Mutating a nanobody against pathogenesis-related protein 1

The target was pathogenesis-related protein 1 from Mesangiospermae: MIGPTWDAKLASYAPSYAHKRAGDCDMIHSGGPYGENLAWGSWDMSGIEAVKLWVDEKPFYNYNSNTCAPGKMCGHYTQVVWRNSLRVGCGKVKCKTGGAFISCNYDPPGNIIGQKPY

The starting nanobody (numbered sequentially, not by an antibody scheme): EVQLVESGGGLVRAGGSLRLSCAASLRSSSLRIRQMGWFRQDPGKEREFVAAIFRGRDYTSYPDSVKGRFTISKDNARNAVYLQMNNLKPEDTAVYYCAVEVYDEGTPRYTVYWGQGTQVTVSS

A model of the two together, with the target as the first chain:
């Protein structure tokens, strides 16, 4: 099925939040009304690299039980593939230390408790 | 770090109504609620999703089995969620559990906490 559509509102929200994190690049959620994936790298991480980090969680995700392998995270992957998240927008900022912080936001938000992503 | 208290269960005749309540007590000022919801479980069966609502917006979700009959609502000031159950049927009989998904402003991880459950029994 076709993935989410790039949305101007989310493409304004995500970079605005990323700029707030530029000083520390701490992996803190914005707390807004959208689904949110964050990534940080000590290098000039690209958006493609960020998506790869999130999608690489797929092997840890068990669809039949809707669970994640012990000690792992799967929520970035499940948000990326969330069928009902129709819109996405992302932003990237250069960190004070020279690395990169990337935020992507999704609307409607994914990872609704008790539901599978597809 | 989180405690949930459900109330409002009971015995009701088919076609009747009940209103469930659930309040979350957050032990730390750094915790934030992302969403709250209701699940139910019959003896010997898997827990079934019933309803969810996000804290930051009025985005709600229901399975087809309760859509149109059940309404979830919230009171953000009390960290509370409610489930209005109308036109109840015997198949709605179950233990109903409240759930809350929280995050700490210091970590990107979401955690789900569960209540102890409240019995709803619908007689014909």
């Amino acid at each position: 099925m076709i993935g989410p559509t790039w949305d101007a509102k989310l493409a304004s929200y995500a970079p605005s939040y990323a700029h707030k994190r530029a000083g520390d690049c701490d992996m803190i959620h914005s707390g807004g009304p959208y689904g949110e994936n964050l990534a940080w790298g000590s290098w000039d991480m690209s958006g493609i690299e960020a998506v790869k980090l999130w999608v690489d969680e797929k092997p840890f995700y068990n669809y039949n039980s809707n669970t994640c392998a012990p000690g792992k995270m799967c929520g970035h992957y499940t948000q990326v593939v969330w069928r009902n998240s129709l819109r996405v927008g992302c932003g990237k900022v250069k960190c004070k230390t020279g690395g990169a912080f990337i935020s992507c936001n999704y609307d409607p938000p994914g990872n609704i408790i008790g539901q599978k992503p597809y | 770090e989180v405690q949930l208290v459900e109330s409002g269960g009971g015995l009701v005749r088919a076609g009747g109504s009940l209103r469930l309540s659930c309040a979350a007590s957050l032990r730390s000022s750094s915790l934030r609620i992302r969403q709250m919801g209701w699940f139910r479980q019959d003896p010997g069966k898997e827990r079934e999703f019933v309803a969810a609502i996000f804290r930051g917006r009025d985005y709600t979700s229901y399975p087809d089995s309760v859509k149109g009959r059940f309404t979830i609502s919230k009171d953000n000031a009390r960290n509370a969620v409610y489930l209005q159950m109308n036109n109840l049927k015997p198949e709605d009989t179950a233990v109903y559990y409240c759930a809350v998904e929280v995050y700490d402003e210091g970590t990107p991880r979401y955690t789900v906490y569960w209540g102890q459950g409240t019995q709803v029994t619908v007689s014909s």

All structures and outcomes here are model predictions, and none has been tested experimentally.

Step 1. Predicted binding with F54Y/G56F worsened. In the binder's CDR2, Phe54 had rested against target Pro109 and Ile112, while Gly56 grazed target Pro33. The variant could not be placed reliably, so its contacts were unknown. The added hydroxyl or the new ring may have crowded the site, but the starting design was kept either way.

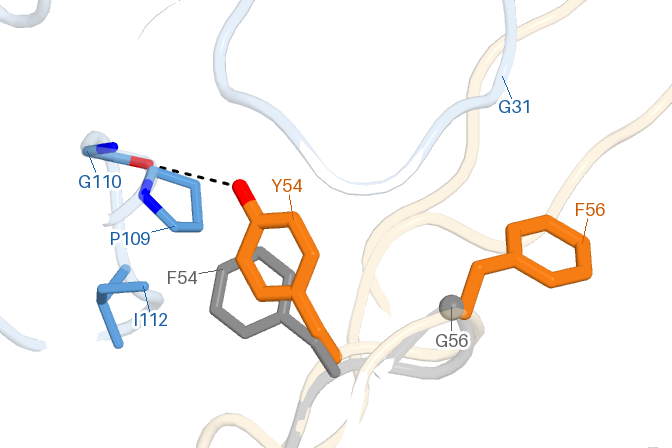
F54Y/G56F near target Gly31, Pro109, Gly110 and Ile112, with old side chains in gray, new ones in orange and target residues in blue. Here and below, any dashes link polar atoms that lie close in one sampled model; some don't hold up in repeat predictions, and the text doesn't count them.

Step 2. The binder's CDR3 received E105K/P108S, and the predicted outcome was an improvement. Glu105 had only brushed target Ile28, whereas Lys105 lay against it. Ser108 traded the proline's backbone hydrogen bond to target His29 for a bond to the backbone of target Met27. Binder Arg32 and Tyr103 also gained hydrogen bonds to the His29 backbone, suggesting a better-seated loop. Both mutations were carried forward.

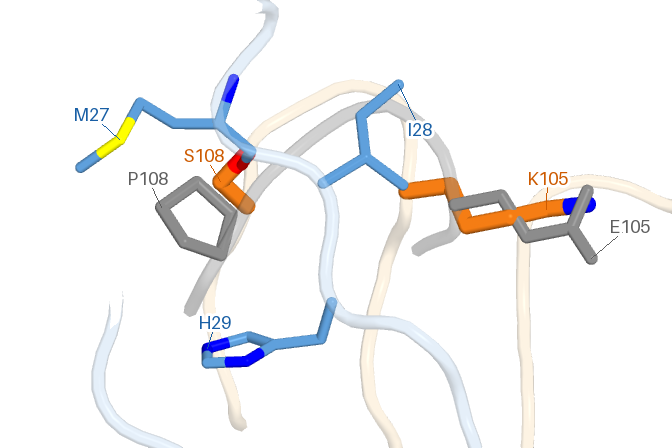
E105K/P108S beside target Met27, Ile28 and His29.

Step 3. Following R57P/S108P, the binder was predicted to bind more weakly than the best design so far. Arg57 in CDR2 had formed a salt bridge with target Asp107 and a hydrogen bond to the backbone of target Pro33. Proline can do neither and only leaned on Pro33, although binder Tyr59 picked up a bond to Asp107 while leaving target Ile112. Binder Pro108 touched target Met27 and His76, but the bonds gained in step 2 disappeared. With losses in both loops, neither mutation could be singled out, and both were dropped.

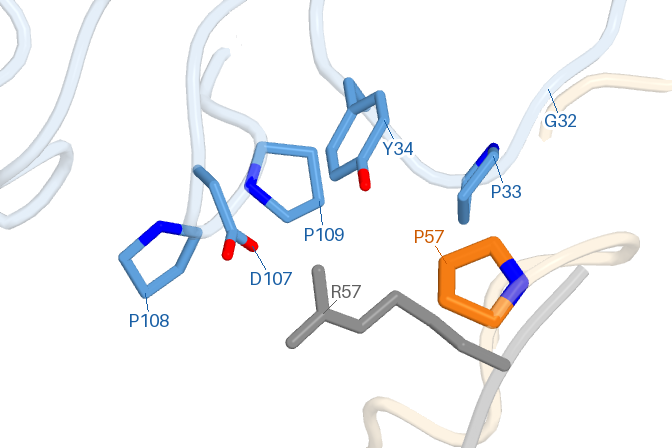
R57P near target Pro33, Asp107 and Pro109.

Step 4. The CDR3 pair E101S/Y110T in the binder greatly weakened predicted binding. Glu101 had lain against target Ile113 and Tyr110 against target His29. The shorter Ser101 hardly reached Ile113, and Thr110 made no lasting contact. Binder Arg34 also shifted its hydrogen bonding from the backbone of target Gly110 and Asn111 to that of target Tyr34. The smaller side chains probably left gaps, and the pair was discarded.

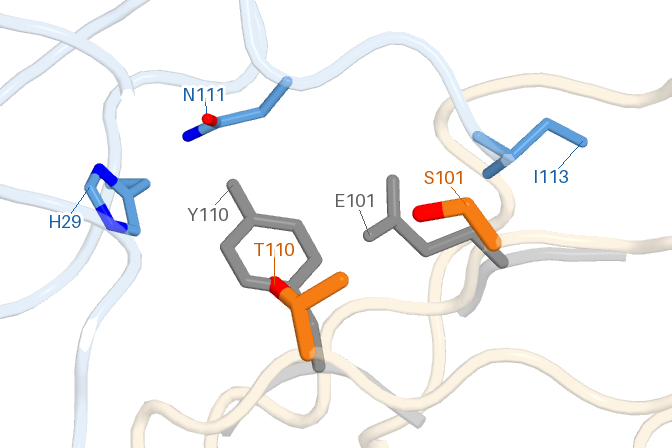
E101S/Y110T with target His29, Asn111 and Ile113.

Step 5. Modelled binding with E101L/Y103L worsened sharply. Besides changing the binder residue next to target Ile113, this removed the CDR3 tyrosine that both covered target His29 and hydrogen-bonded to its backbone. Leucine has neither a flat ring nor a hydroxyl, which may have mattered, but no dependable pose emerged to show it. Neither mutation was kept.

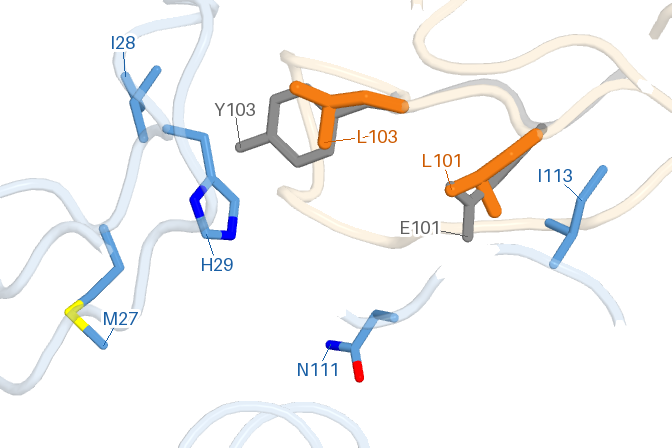
E101L/Y103L near target Ile28, His29 and Ile113.

Step 6. R34N/K105R was introduced into the binder, and the predicted result was a decline. Arg34 in CDR1 had reached the backbone of target Gly110 and Asn111, while the much shorter Asn34 held no steady contact. Arg105 in CDR3 kept its positive charge but only skimmed target Ile28, and binder Arg32 lost its bond to target His29. Lost reach at position 34 was a plausible cause, though not an isolated one. The step 2 design remained the best so far.

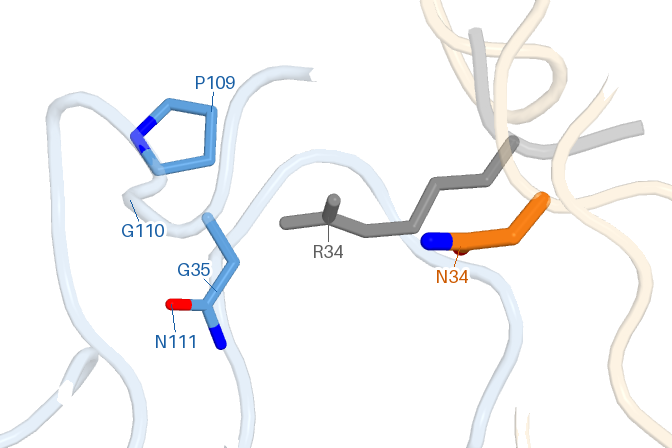
R34N beside target Pro109, Gly110 and Asn111.

Step 7. Following G56A, the binder was predicted to bind much more strongly. Gly56 in CDR2 had grazed only target Pro33, and alanine extended that light touch to target Gly31 and Gly32. Such slight contacts did not explain so large a gain. The methyl group may have filled a small space or stiffened the loop, and the ring tried in step 1 may have been too large. G56A was carried forward.

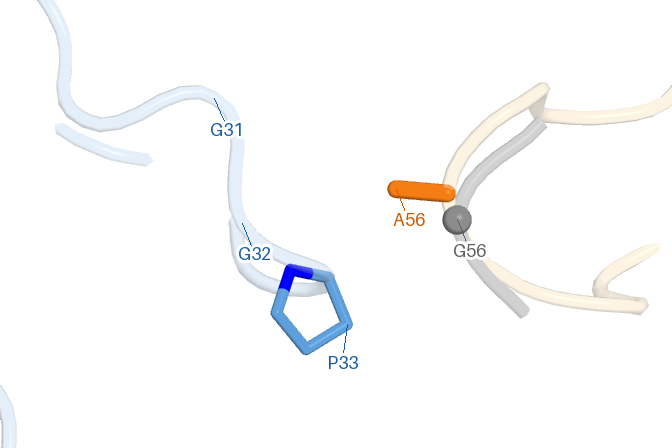
G56A next to target Gly31, Gly32 and Pro33.

Step 8. The CDR2 and CDR3 mutations R57F/S108D in the binder weakened predicted binding severely. The model found no convincing way to seat this variant. Phenylalanine could not have replaced Arg57's salt bridge to target Asp107, and aspartate, unlike serine, cannot normally donate a hydrogen bond to a backbone carbonyl such as that of target Met27. Either loss could have contributed, and both mutations were dropped.

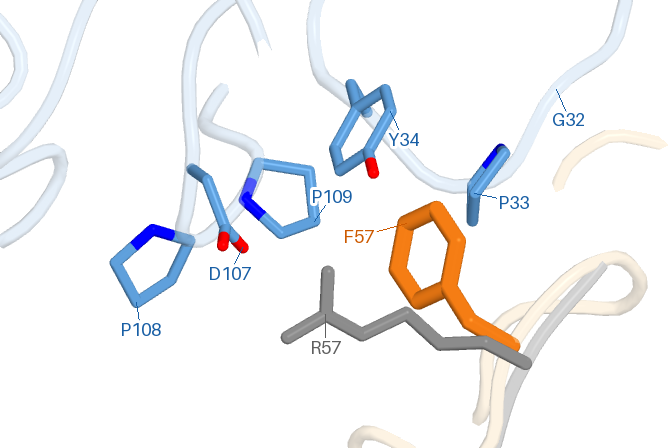
R57F overlaid on the earlier design's pose, near target Pro33, Tyr34 and Asp107.

Step 9. Predicted binding with Y110F held about level. Phenylalanine at this CDR3 position sat against target His29 just as tyrosine had. Taken with the lost contact of threonine in step 4, this suggested that the ring was the useful part and the hydroxyl was dispensable. The binder kept Tyr110.

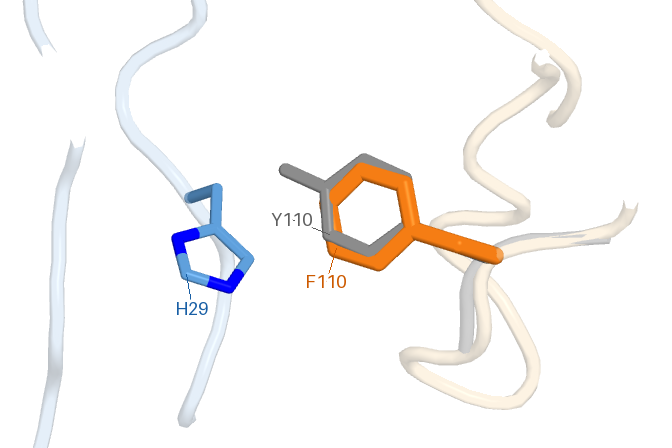
Y110F beside target His29.

Step 10. The binder was given F54D/R109S, and the computed outcome was a steep decline. Phe54 in CDR2 had covered target Pro109 and Ile112, whereas Arg109 in CDR3 had only been at the fringe of target Lys72 and Met73. The variant's placement was too uncertain to read contacts from. Putting a charge against a nonpolar patch seemed the likelier problem, but the mutations were not separated, and neither was retained.

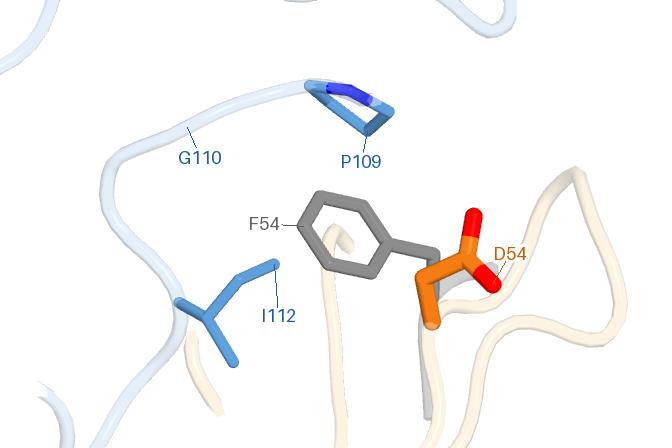
F54D near target Pro109, Gly110 and Ile112.

Step 11. Following R57H, the binder was expected to bind more weakly. His57 touched target Pro33 and Pro109 and hydrogen-bonded to target Asp107, but the salt bridge and the bond to the Pro33 backbone were gone. Binder Ala56 settled against Pro33, while binder Tyr59 came off Pro109. Histidine is shorter and mostly neutral, so this single mutation pointed to the value of arginine's charge and reach, consistent with steps 3 and 8. Arg57 stayed.

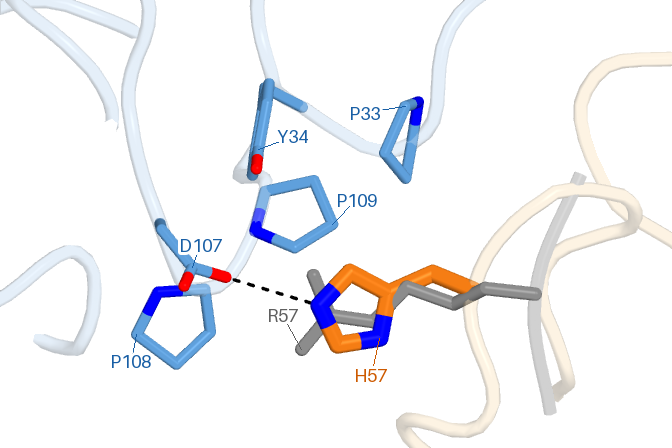
R57H with target Pro33, Asp107 and Pro109.

Step 12. The CDR3 mutation Y103K in the binder greatly weakened modelled binding. Lysine still lay against target His29 but lost the tyrosine's hydrogen bond to its backbone. Binder Arg32 also let go of His29, and binder Ser108 of target Met27. Tyr103 therefore seemed to organize the surrounding bonds in a way that a flexible chain could not, and it was retained.

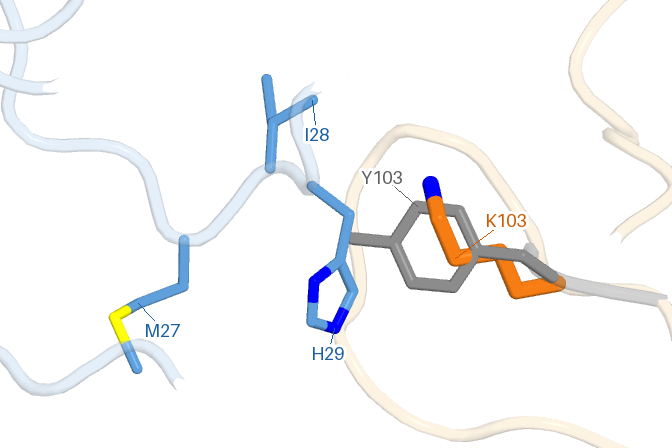
Y103K near target Met27, Ile28 and His29.

Step 13. Computed binding with S108I/R109H worsened. In CDR3, Ile108 touched target Met27, His29 and Met73 and bonded to His29 through its own backbone, while His109 sat closer against Met73 than arginine had. However, the serine's bond to Met27 was lost, as were those from binder Arg32 and Tyr103 to the His29 backbone. The extra packing apparently did not make up for them, and the pair was dropped.

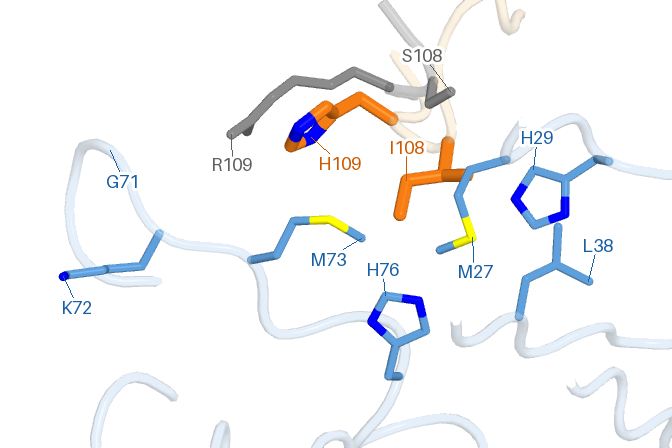
S108I/R109H among target Met27, His29, Lys72 and Met73.

Step 14. A52S/F54I was made in the binder's CDR2, and the predicted outcome was an improvement. Ser52, like alanine, only brushed target Ile112 and Ile113. Ile54 kept the contact with Ile112 but gave up target Pro109, and the binder's framework residue Phe49 came away from target Gln115. These contacts did not account for the gain, though they suggested that position 54 could do without a ring. Both mutations joined the best design so far.

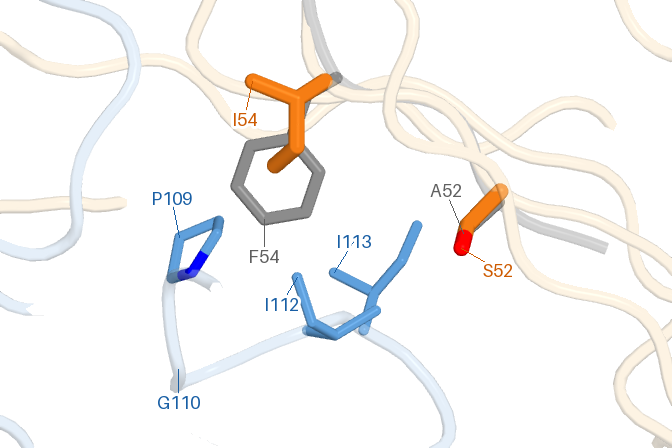
A52S/F54I near target Pro109, Ile112 and Ile113.

Step 15. Following Y110F on this updated background, the binder was predicted to bind about as strongly as before. The CDR3 ring again rested on target His29. Binder Tyr103, which in the best design so far also bonded to the backbone of target Met27, lost that bond at no evident cost. The mutation was not adopted.

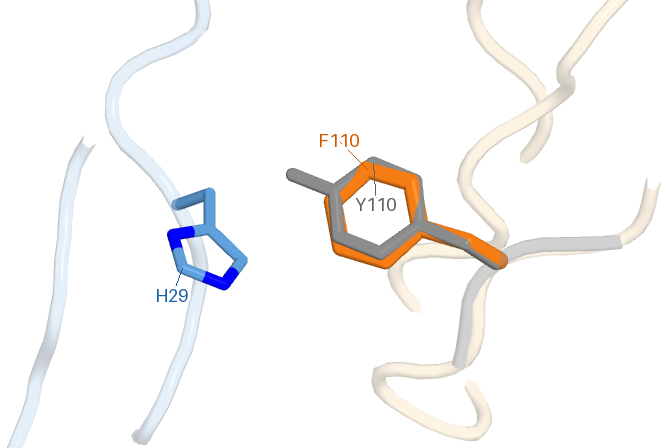
Y110F next to target His29.

Step 16. The CDR1 and CDR3 mutations R34E/Y103S in the binder weakened predicted binding heavily. Neither new residue stayed in touch with the target. That removed Arg34's bonds to target Gly110 and Asn111, and Tyr103's hold on target Met27, Ile28 and His29. Binder Gly106 and Ser108 found new hydrogen bonds to His29, but Ser108 left Met27, and binder Lys105 and Tyr110 lost their packing. CDR3 appeared to have rearranged without recovering its grip, and both mutations were discarded.

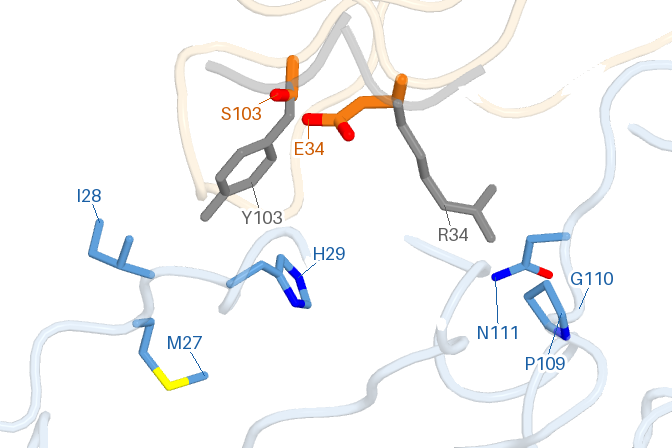
R34E/Y103S with target Met27, His29, Gly110 and Asn111.

Step 17. Predicted binding with S108P/Y110F worsened. Binder Phe110 kept the His29 contact, but binder Pro108 touched target Met73 instead of bonding to target Met27. Binder Arg32 and Tyr103 lost their hydrogen bonds to the target backbone there, although binder Ile54 reached target Pro109. Since Y110F alone had been neutral in step 15, proline was the likely cause. The pair was not kept.

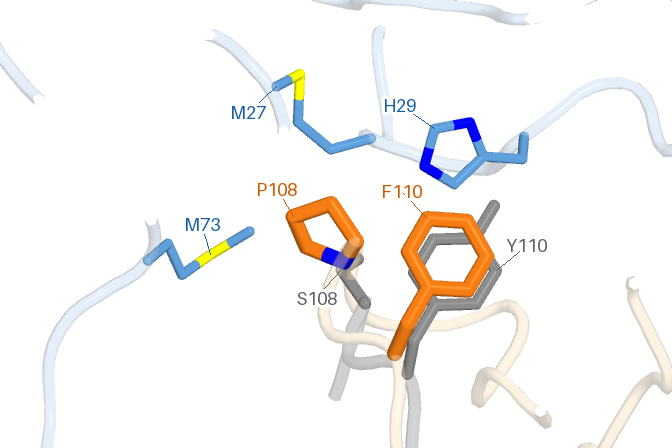
S108P/Y110F near target Met27, His29 and Met73.

The best design overall came from step 14 and carried A52S/F54I/G56A/E105K/P108S. It had a confidently modelled interface and was predicted to bind far better than the starting nanobody.

Its sequence: EVQLVESGGGLVRAGGSLRLSCAASLRSSSLRIRQMGWFRQDPGKEREFVASIIRARDYTSYPDSVKGRFTISKDNARNAVYLQMNNLKPEDTAVYYCAVEVYDKGTSRYTVYWGQGTQVTVSS

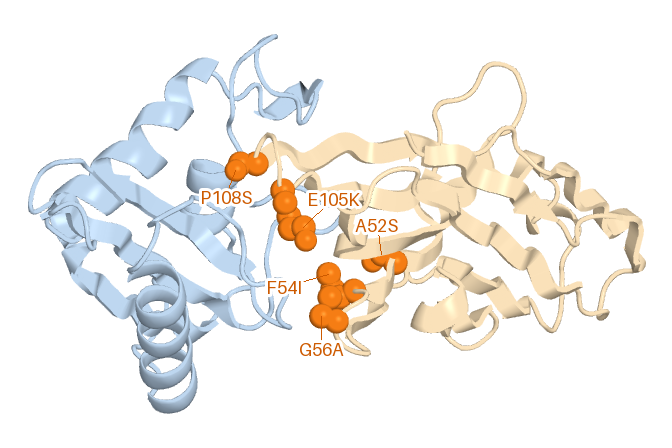
The whole final complex, with the target in pale blue, the binder in pale orange and side chains that differ from the start as orange spheres.

Around target Met27 to His29, the predictions favored hydrogen bonds to the backbone from binder Tyr103, Ser108 and Arg32, supported by Lys105 against Ile28 and an aromatic ring, tyrosine or phenylalanine, at binder position 110. Near target Pro33 and Asp107, they favored a small alanine at binder position 56 and a long, positively charged arginine at 57.

Along target Pro108 to Gln115, the favored design had binder Arg34 bonding to the backbone and a nonpolar side chain at 54, with isoleucine (alongside Ser52) preferred. Binder Gln35, Phe39, Phe49, Tyr59 and Ser61 also contacted this stretch but were never varied.

The predictions argued most directly against replacing Arg57 or Tyr103, or trading Ser108 for proline. From paired mutations only, they also disfavored shortening Arg34, replacing Glu101, removing the ring at 110, adding bulk at 56 or 108, and putting polar or charged groups at 54.